The target was a glutaredoxin family protein.

Target sequence: MKERMETTKVPGENKKHRVLMYAISTCPWCKKAKKFLIDNNIEYEYIDIDLCDEEDQQKIRKDILMRGRQLIYPMIIIDEKIYSNPHEDELMAALES

Starting nanobody binder, numbered sequentially along the chain: EVQLVESGGGVVQPGGSLRLSCAASGFTVSKNDMYWYRQAAGIERELIASIRKNGKIYYVDSVKGRFTISRDNSENTMYLQMNSLRAEDTGLYYCTAAIASITENAYVVRDYWGQGTLVTVSS

Predicted complex (target, then binder):
Amino acid sequence: MKERMETTKVPGENKKHRVLMYAISTCPWCKKAKKFLIDNNIEYEYIDIDLCDEEDQQKIRKDILMRGRQLIYPMIIIDEKIYSNPHEDELMAALES
Amino acid sequence: EVQLVESGGGVVQPGGSLRLSCAASGFTVSKNDMYWYRQAAGIERELIASIRKNGKIYYVDSVKGRFTISRDNSENTMYLQMNSLRAEDTGLYYCTAAIASITENAYVVRDYWGQGTLVTVSS
Repeated sequence: MKERMETTKVPGENKKHRVLMYAISTCPWCKKAKKFLIDNNIEYEYIDIDLCDEEDQQKIRKDILMRGRQLIYPMIIIDEKIYSNPHEDELMAALES
Repeated sequence: EVQLVESGGGVVQPGGSLRLSCAASGFTVSKNDMYWYRQAAGIERELIASIRKNGKIYYVDSVKGRFTISRDNSENTMYLQMNSLRAEDTGLYYCTAAIASITENAYVVRDYWGQGTLVTVSS
């Protein structure tokens, strides 16, 4: 499907990478990942999947599964590379490269 | 062990009714998102109805007003009441669950599928 889903955009001074997070609104690791990105001044956008309507939720699930990934959150996509619940060291390394 | 067992399929004439059941074990129906899919011959599975853990319900347009999804927490079972059945409703009906597990370091969702129950609408 070519329609773009509505995302929440979070400003940040570091715009080096395109960063998208698939998250669950009540997930504590998703909350930690959001705080990490904010604390490091990373511009990113996210979707809280659990708050989406059914059609958007199914589109996101299909996208993840088509990429060969399990539904593990938070899922962070940096310039088309997928990180499933990355450790902060891995995330920082990806954001600095 | 997570199991989903569909029942209630059968042969029915157009305009007839069937009630499908999805008996669940290994998880609580009301605490997870639950779905009905159907698959007609030669076609991809399509989502036709869902009930989220928060009670929000969805129907695809082709079944709105004819099908009703529900759940019974005391029986740990999801249902699909199918009324005014049409030939186009013929297919294999699957119940599915998206089950969340919270680990020490991740939020993980796994999809589970039943084996399906066949519905045939023919005169």

Every structure and outcome described here was computed, and none was measured.

The first mutant carried R52->N in the binder's CDR2 and was a poorer predicted binder than the starting design. R52 had formed a salt bridge with target E54 and hydrogen bonds to the target backbone at D50, C52 and D53. With asparagine, the complex could not be modelled reliably. A short, neutral side chain probably could not replace the reach and charge of arginine. The starting design remained the reference, the best design so far and the basis for the next swap.

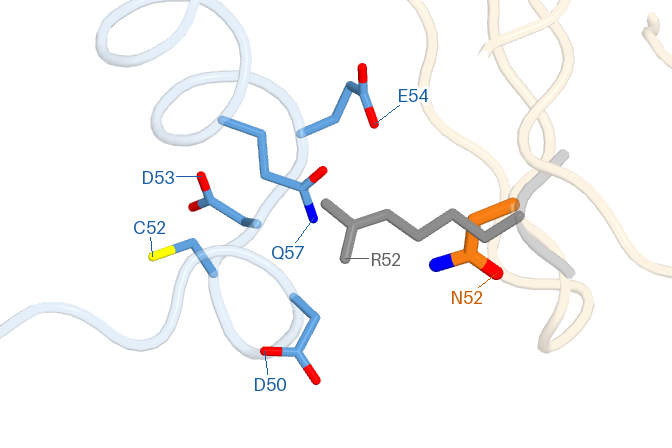
R52->N beside target D50, C52, D53, E54 and Q57, with the old side chain in gray, the new one in orange and target residues in blue. Throughout, dashed lines are the polar contacts of just the one model drawn; some don't hold up in repeat predictions, and the text doesn't count them.

Y107->R, in CDR3, was predicted to be tolerated, but offered no gain and was not kept. The tyrosine had rested against target I24, C27 and Y73, sharing a backbone-to-backbone hydrogen bond with Y73. The mutant docked differently, with its arginine only grazing target M5, E6 and D56. The similar outcome therefore did not show that arginine could fill the tyrosine's site.

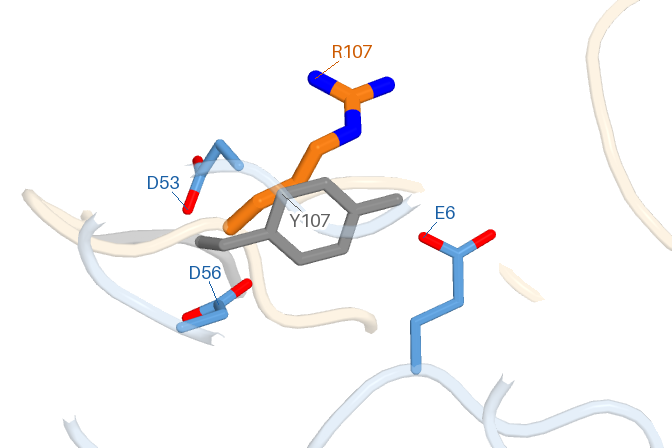
Y107->R with target E6, D53 and D56, the old binder being superimposed on the new pose.

The CDR3 swap R110->F left predicted binding about where it was, and the reference stood. R110 had made only glancing contact with target Q70, and phenylalanine found no consistent partner on the target. The positive charge at this position appeared to be dispensable.

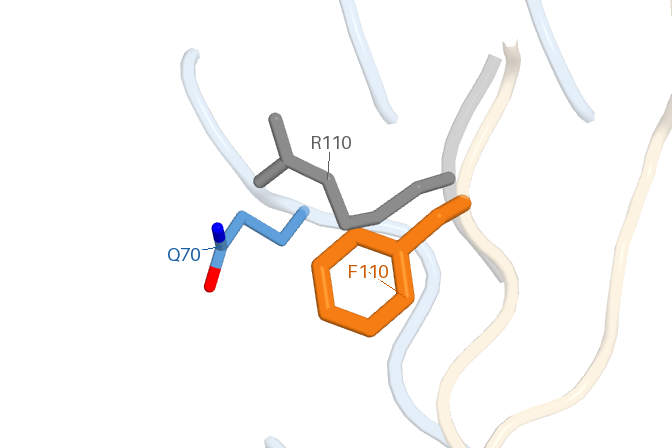
R110->F shown with target Q70.

At the same position, R110->G was predicted to be damaging and was set aside. No dependable binding geometry emerged for this mutant. Losing the faint contact with target Q70 hardly explained that, since phenylalanine had managed without it. Glycine allows a backbone much more freedom than either larger residue, and it may have loosened the stretch where binder V109 met target L71 and Y73 and binder D111 paired with target R61.

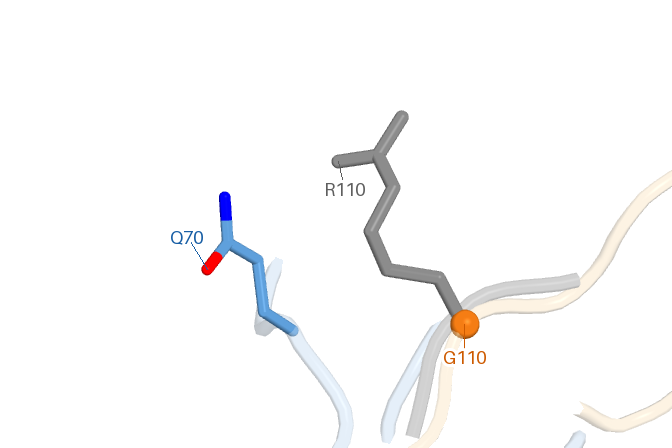
R110->G shown with target Q70.

With N105->S in CDR3, the mutant was neither a better nor a poorer predicted binder, so asparagine stayed. Both residues hydrogen-bonded to target N85 through their own backbone. A bond made by the main chain can survive a change of side chain, which probably accounted for the indifference.

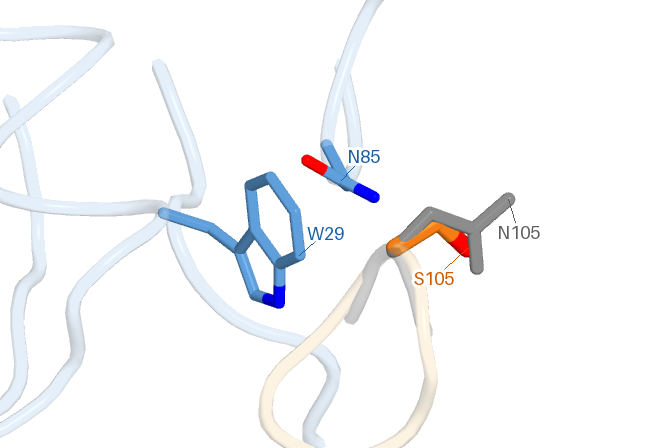
N105->S near target W29 and N85.

I102->L, also in CDR3, gave a better predicted binder, which became the reference. Isoleucine had only brushed target W29, whereas leucine packed against the adjacent P28 in the same target helix. The two side chains are equal in size, but isoleucine branches next to the backbone and leucine one carbon farther out. That difference in shape plausibly brought the methyl groups onto the nonpolar proline ring.

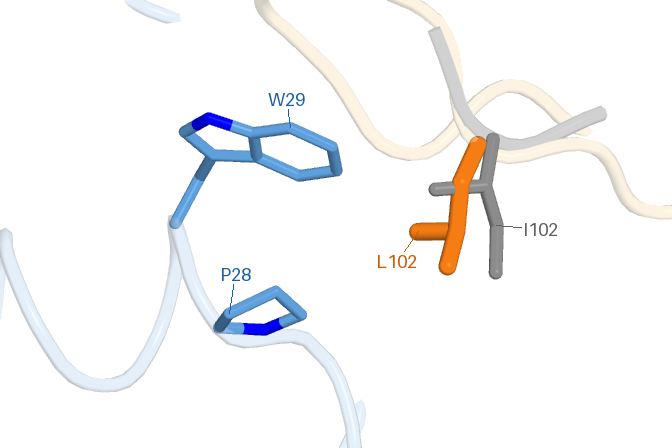
I102->L beside target P28 and W29.

Farther along the loop, A106->G was predicted to be strongly advantageous, and it joined L102 in the reference. Alanine had lain against target N85, while glycine made light contacts with target W29, I72, Y73 and N85. Those contacts alone did not explain so large a gain. Removing the methyl group may have let the loop settle more closely into the site, or glycine may have permitted a backbone turn that is strained in other residues.

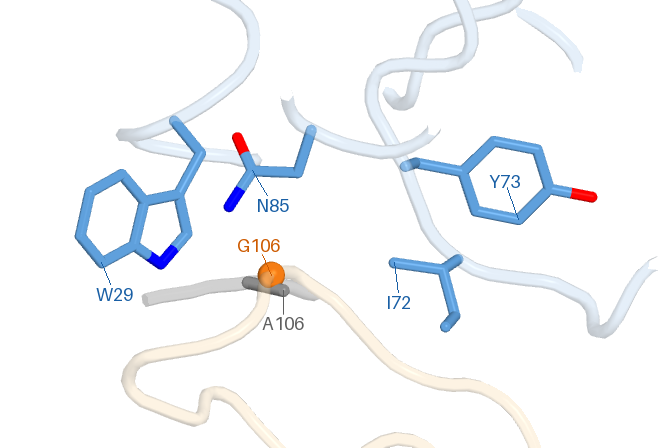
A106->G among target W29, I72, Y73 and N85.

In CDR2, R52->K produced a better predicted binder and was carried forward. Lysine preserved the salt bridge with target E54, but exchanged arginine's hydrogen bonds to the target backbone at D50 and C52 for one to target Q57. Binder Y58 also gained packing against target E55. Taken with the asparagine mutant, this suggested that the acidic patch called for a positive charge on a long side chain, and that lysine's compact amino group fitted it better than arginine's broad guanidinium.

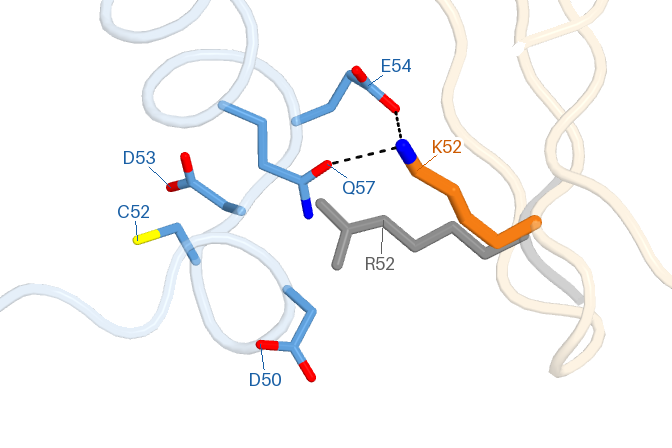
R52->K beside target D50, C52, D53, E54 and Q57.

G106->S was predicted to be damaging, and the reference kept its glycine. In place of glycine's scattered light contacts, serine leaned on target N85, much as alanine had. The hydrogen bond from the backbone of binder T103 to target W29 also disappeared. A small polar side chain and a small nonpolar one had now both fared worse than none, pointing to a limit on space or backbone shape in this part of CDR3.

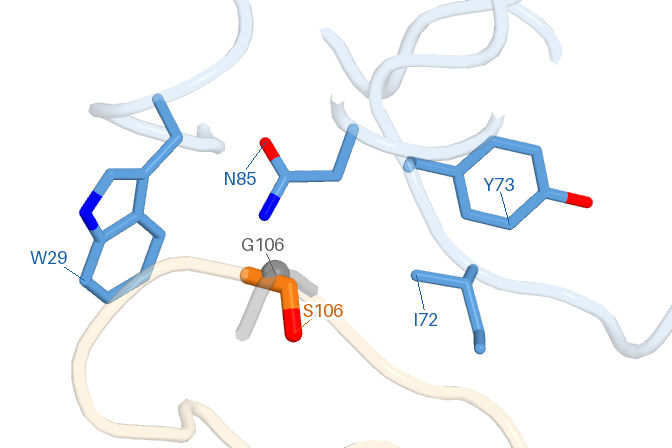
G106->S among target W29, I72, Y73 and N85.

The Y107->L mutant was a predicted binder on a par with the reference and did not replace it. Leucine retained the packing against target I24 and C27 and the main-chain hydrogen bond with target Y73, although it no longer packed against Y73. An aliphatic side chain seemed able to cover this nonpolar loop surface without an aromatic ring or a hydroxyl group.

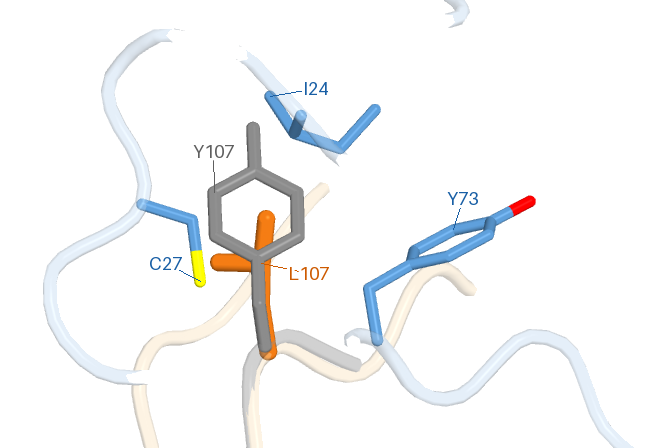
Y107->L against target I24, C27 and Y73.

N105->E introduced a negative charge into CDR3 and was predicted to be tolerated, leaving the reference unchanged. Glutamate made the same backbone hydrogen bond to target N85 as asparagine and serine. Side chains of different length and charge thus behaved alike, strengthening the inference that this position contributed mainly through its backbone.

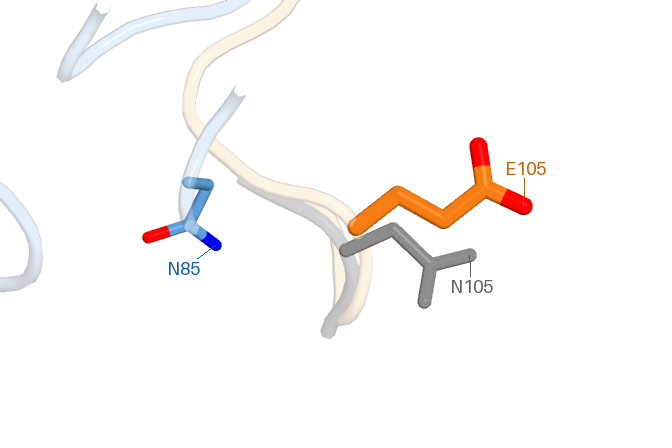
N105->E shown with target N85.

One residue earlier, E104->L made no appreciable difference to predicted binding and was not adopted. Glutamate and leucine each merely skimmed target W29 and N85. A hydrophobic side chain generally helps when it becomes buried, and this position apparently lay too far toward the edge of the interface for that.

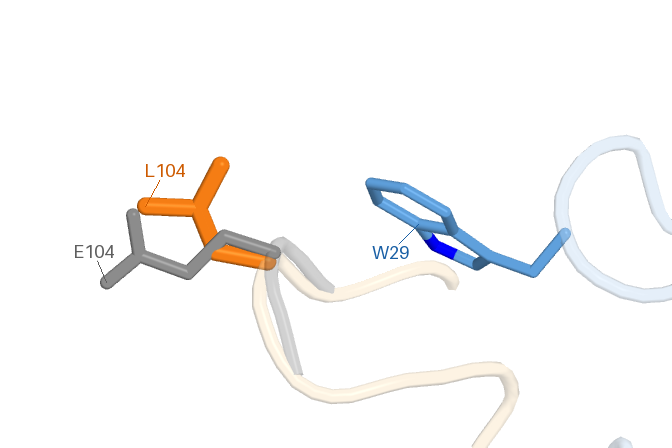
E104->L near target W29.

Y107->V yielded a poorer predicted binder, so tyrosine was retained. Like leucine, valine kept the packing with target I24 and C27 and the backbone bond with target Y73, while giving up the packing against Y73. Elsewhere, binder Y58 lost its contact with target E55. The local contacts did not distinguish valine from the tolerated leucine, but its shorter side chain, branched beside the backbone, may have filled the site less well.

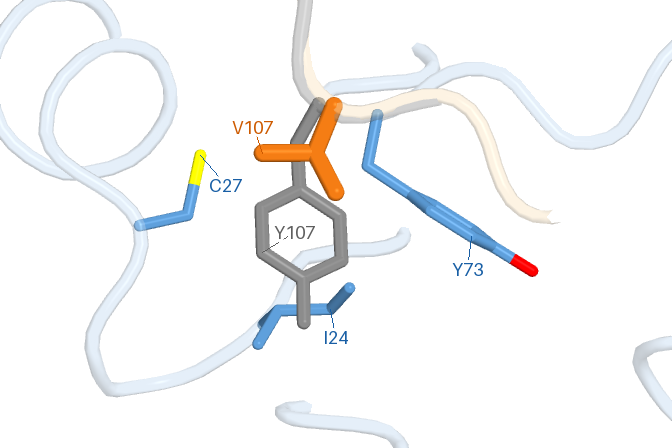
Y107->V against target I24, C27 and Y73.

Near the start of CDR3, A98->Q was predicted to be damaging and was dropped. Alanine had scarcely reached target R61, whereas glutamine formed a hydrogen bond to it, so the contacts did not account for the loss. Target R61 already had a salt-bridge partner in binder D111. Fitting a larger polar group nearby, and stripping it of water, may have cost more than the new bond returned.

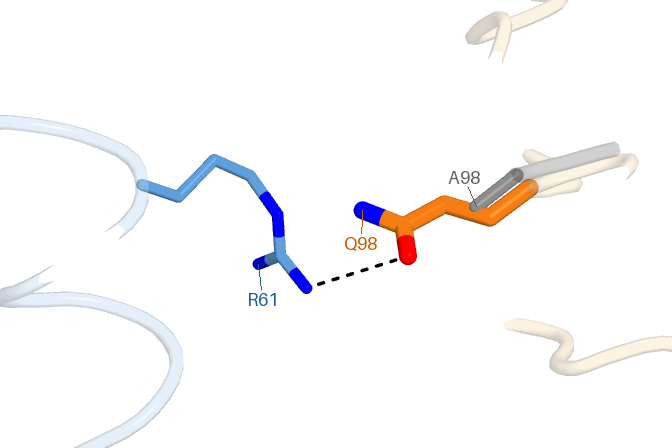
A98->Q beside target R61.

The CDR2 swap Y58->K made a far poorer predicted binder, and the reference held. Tyrosine had lain across target E54 and E55, but lysine packed only against E54. That glutamate also lost its packing with binder L47 and its hydrogen bond with binder S50. Despite the acidic surroundings, the lysine formed no salt bridge. The flat, rigid ring probably helped seat the target helix against several binder residues at once, which a flexible charged chain could not do.

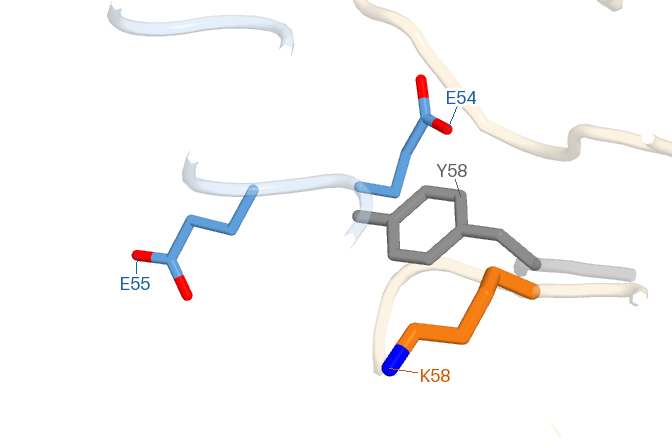
Y58->K beside target E54 and E55.

T103->S, in CDR3, was predicted to be neutral and was not carried forward. The threonine backbone had hydrogen-bonded to target W29, while serine made only slight contact there. The bond therefore seemed dispensable, and its disappearance was unlikely to be the whole explanation for the earlier G106->S result.

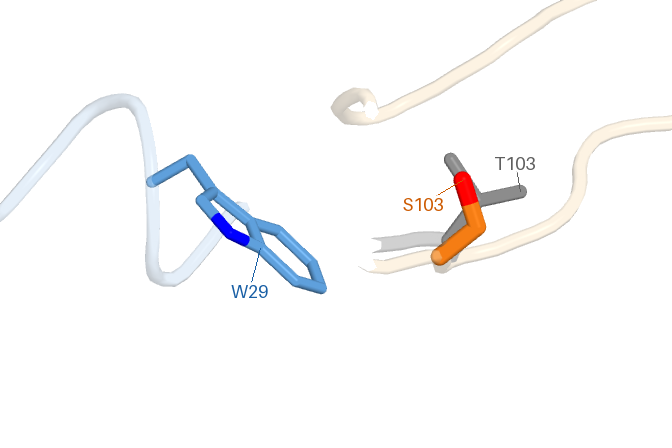
T103->S near target W29.

For the neighbouring swap E104->N, predicted binding was essentially unchanged, and glutamate stayed in the reference. Asparagine had the same marginal contacts with target W29 and N85. Acidic, nonpolar and neutral polar residues had all served about equally, as expected of a side chain with little part in recognition.

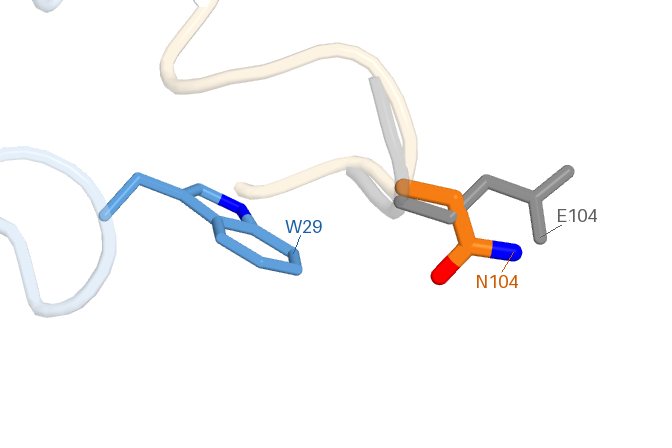
E104->N near target W29.

K56->R, in CDR2, was predicted to be tolerated without benefit, and the reference remained as it was. Lysine had no persistent contact with the target, whereas arginine reached the backbone of target C52 with a hydrogen bond. Meanwhile, binder Y58 ceased to pack against target E55. The gain and the loss may have cancelled, or neither may have mattered much.

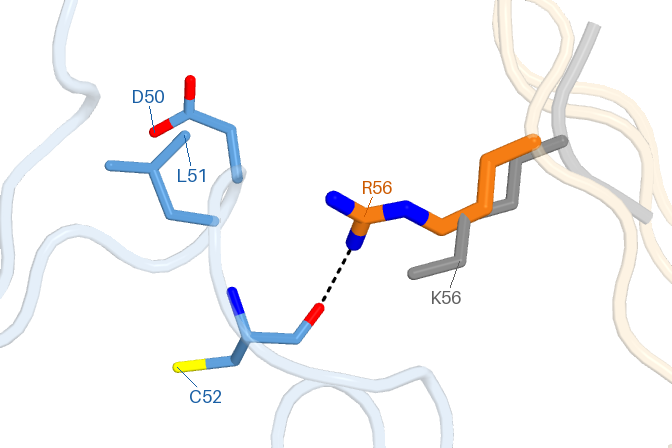
K56->R beside target D50, L51 and C52.

The best design of the series combined I102->L, A106->G and R52->K. It was a far better predicted binder than the starting nanobody, and its interface was modelled with confidence.

Final sequence: EVQLVESGGGVVQPGGSLRLSCAASGFTVSKNDMYWYRQAAGIERELIASIKKNGKIYYVDSVKGRFTISRDNSENTMYLQMNSLRAEDTGLYYCTAAIASLTENGYVVRDYWGQGTLVTVSS

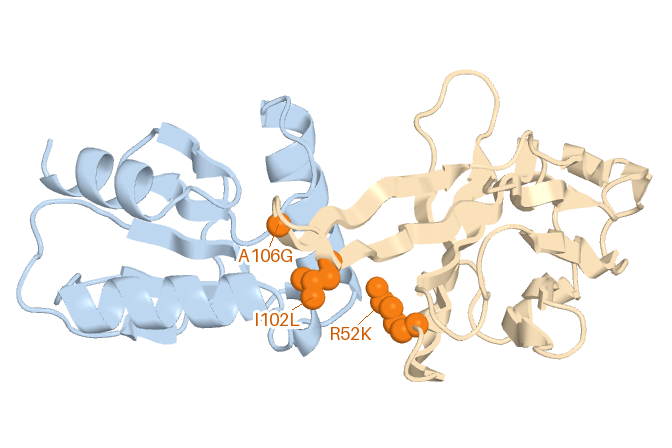
The whole final complex, with the target in pale blue, the binder in pale orange and the side chains that differ from the start as orange spheres.

The predictions favored a binder that met two chemically different surfaces of this target. On the polar helix, target E54 was the focus, accepting a salt bridge from binder K52, a hydrogen bond from S50 and packing from L47 and Y58. Binder K52 also bonded to target Q57, the framework residues Y37 and L47 engaged target Q58, and binder D111 paired with target R61. Position 52 did best with a long, positively charged side chain, lysine ahead of arginine, while position 58 strongly favored the aromatic tyrosine over lysine.

On the more nonpolar surface, the predictions favored a closely fitting CDR3, with leucine at 102 against target P28, glycine at 106, and tyrosine or leucine at 107 over target I24 and C27. Binder V108 covered target I72, and V109 covered target L71 and Y73. The backbones of binder T103, N105, Y107 and V109 bonded to target W29, N85, Y73 and L71, respectively. The framework contacts, V108, V109 and D111 were never varied, so their roles rested on the modelled structure alone.

The binder residues to avoid, according to the predictions, were asparagine at 52, lysine at 58, glutamine at 98, even a small side chain at 106, valine at 107 and glycine at 110. Positions 56, 103, 104 and 105 accepted the swaps tried but gained nothing from them. An extra hydrogen bond or a complementary charge did not suffice to improve predicted binding, and the favored swaps were all small changes of size or shape that preserved the residue's charge.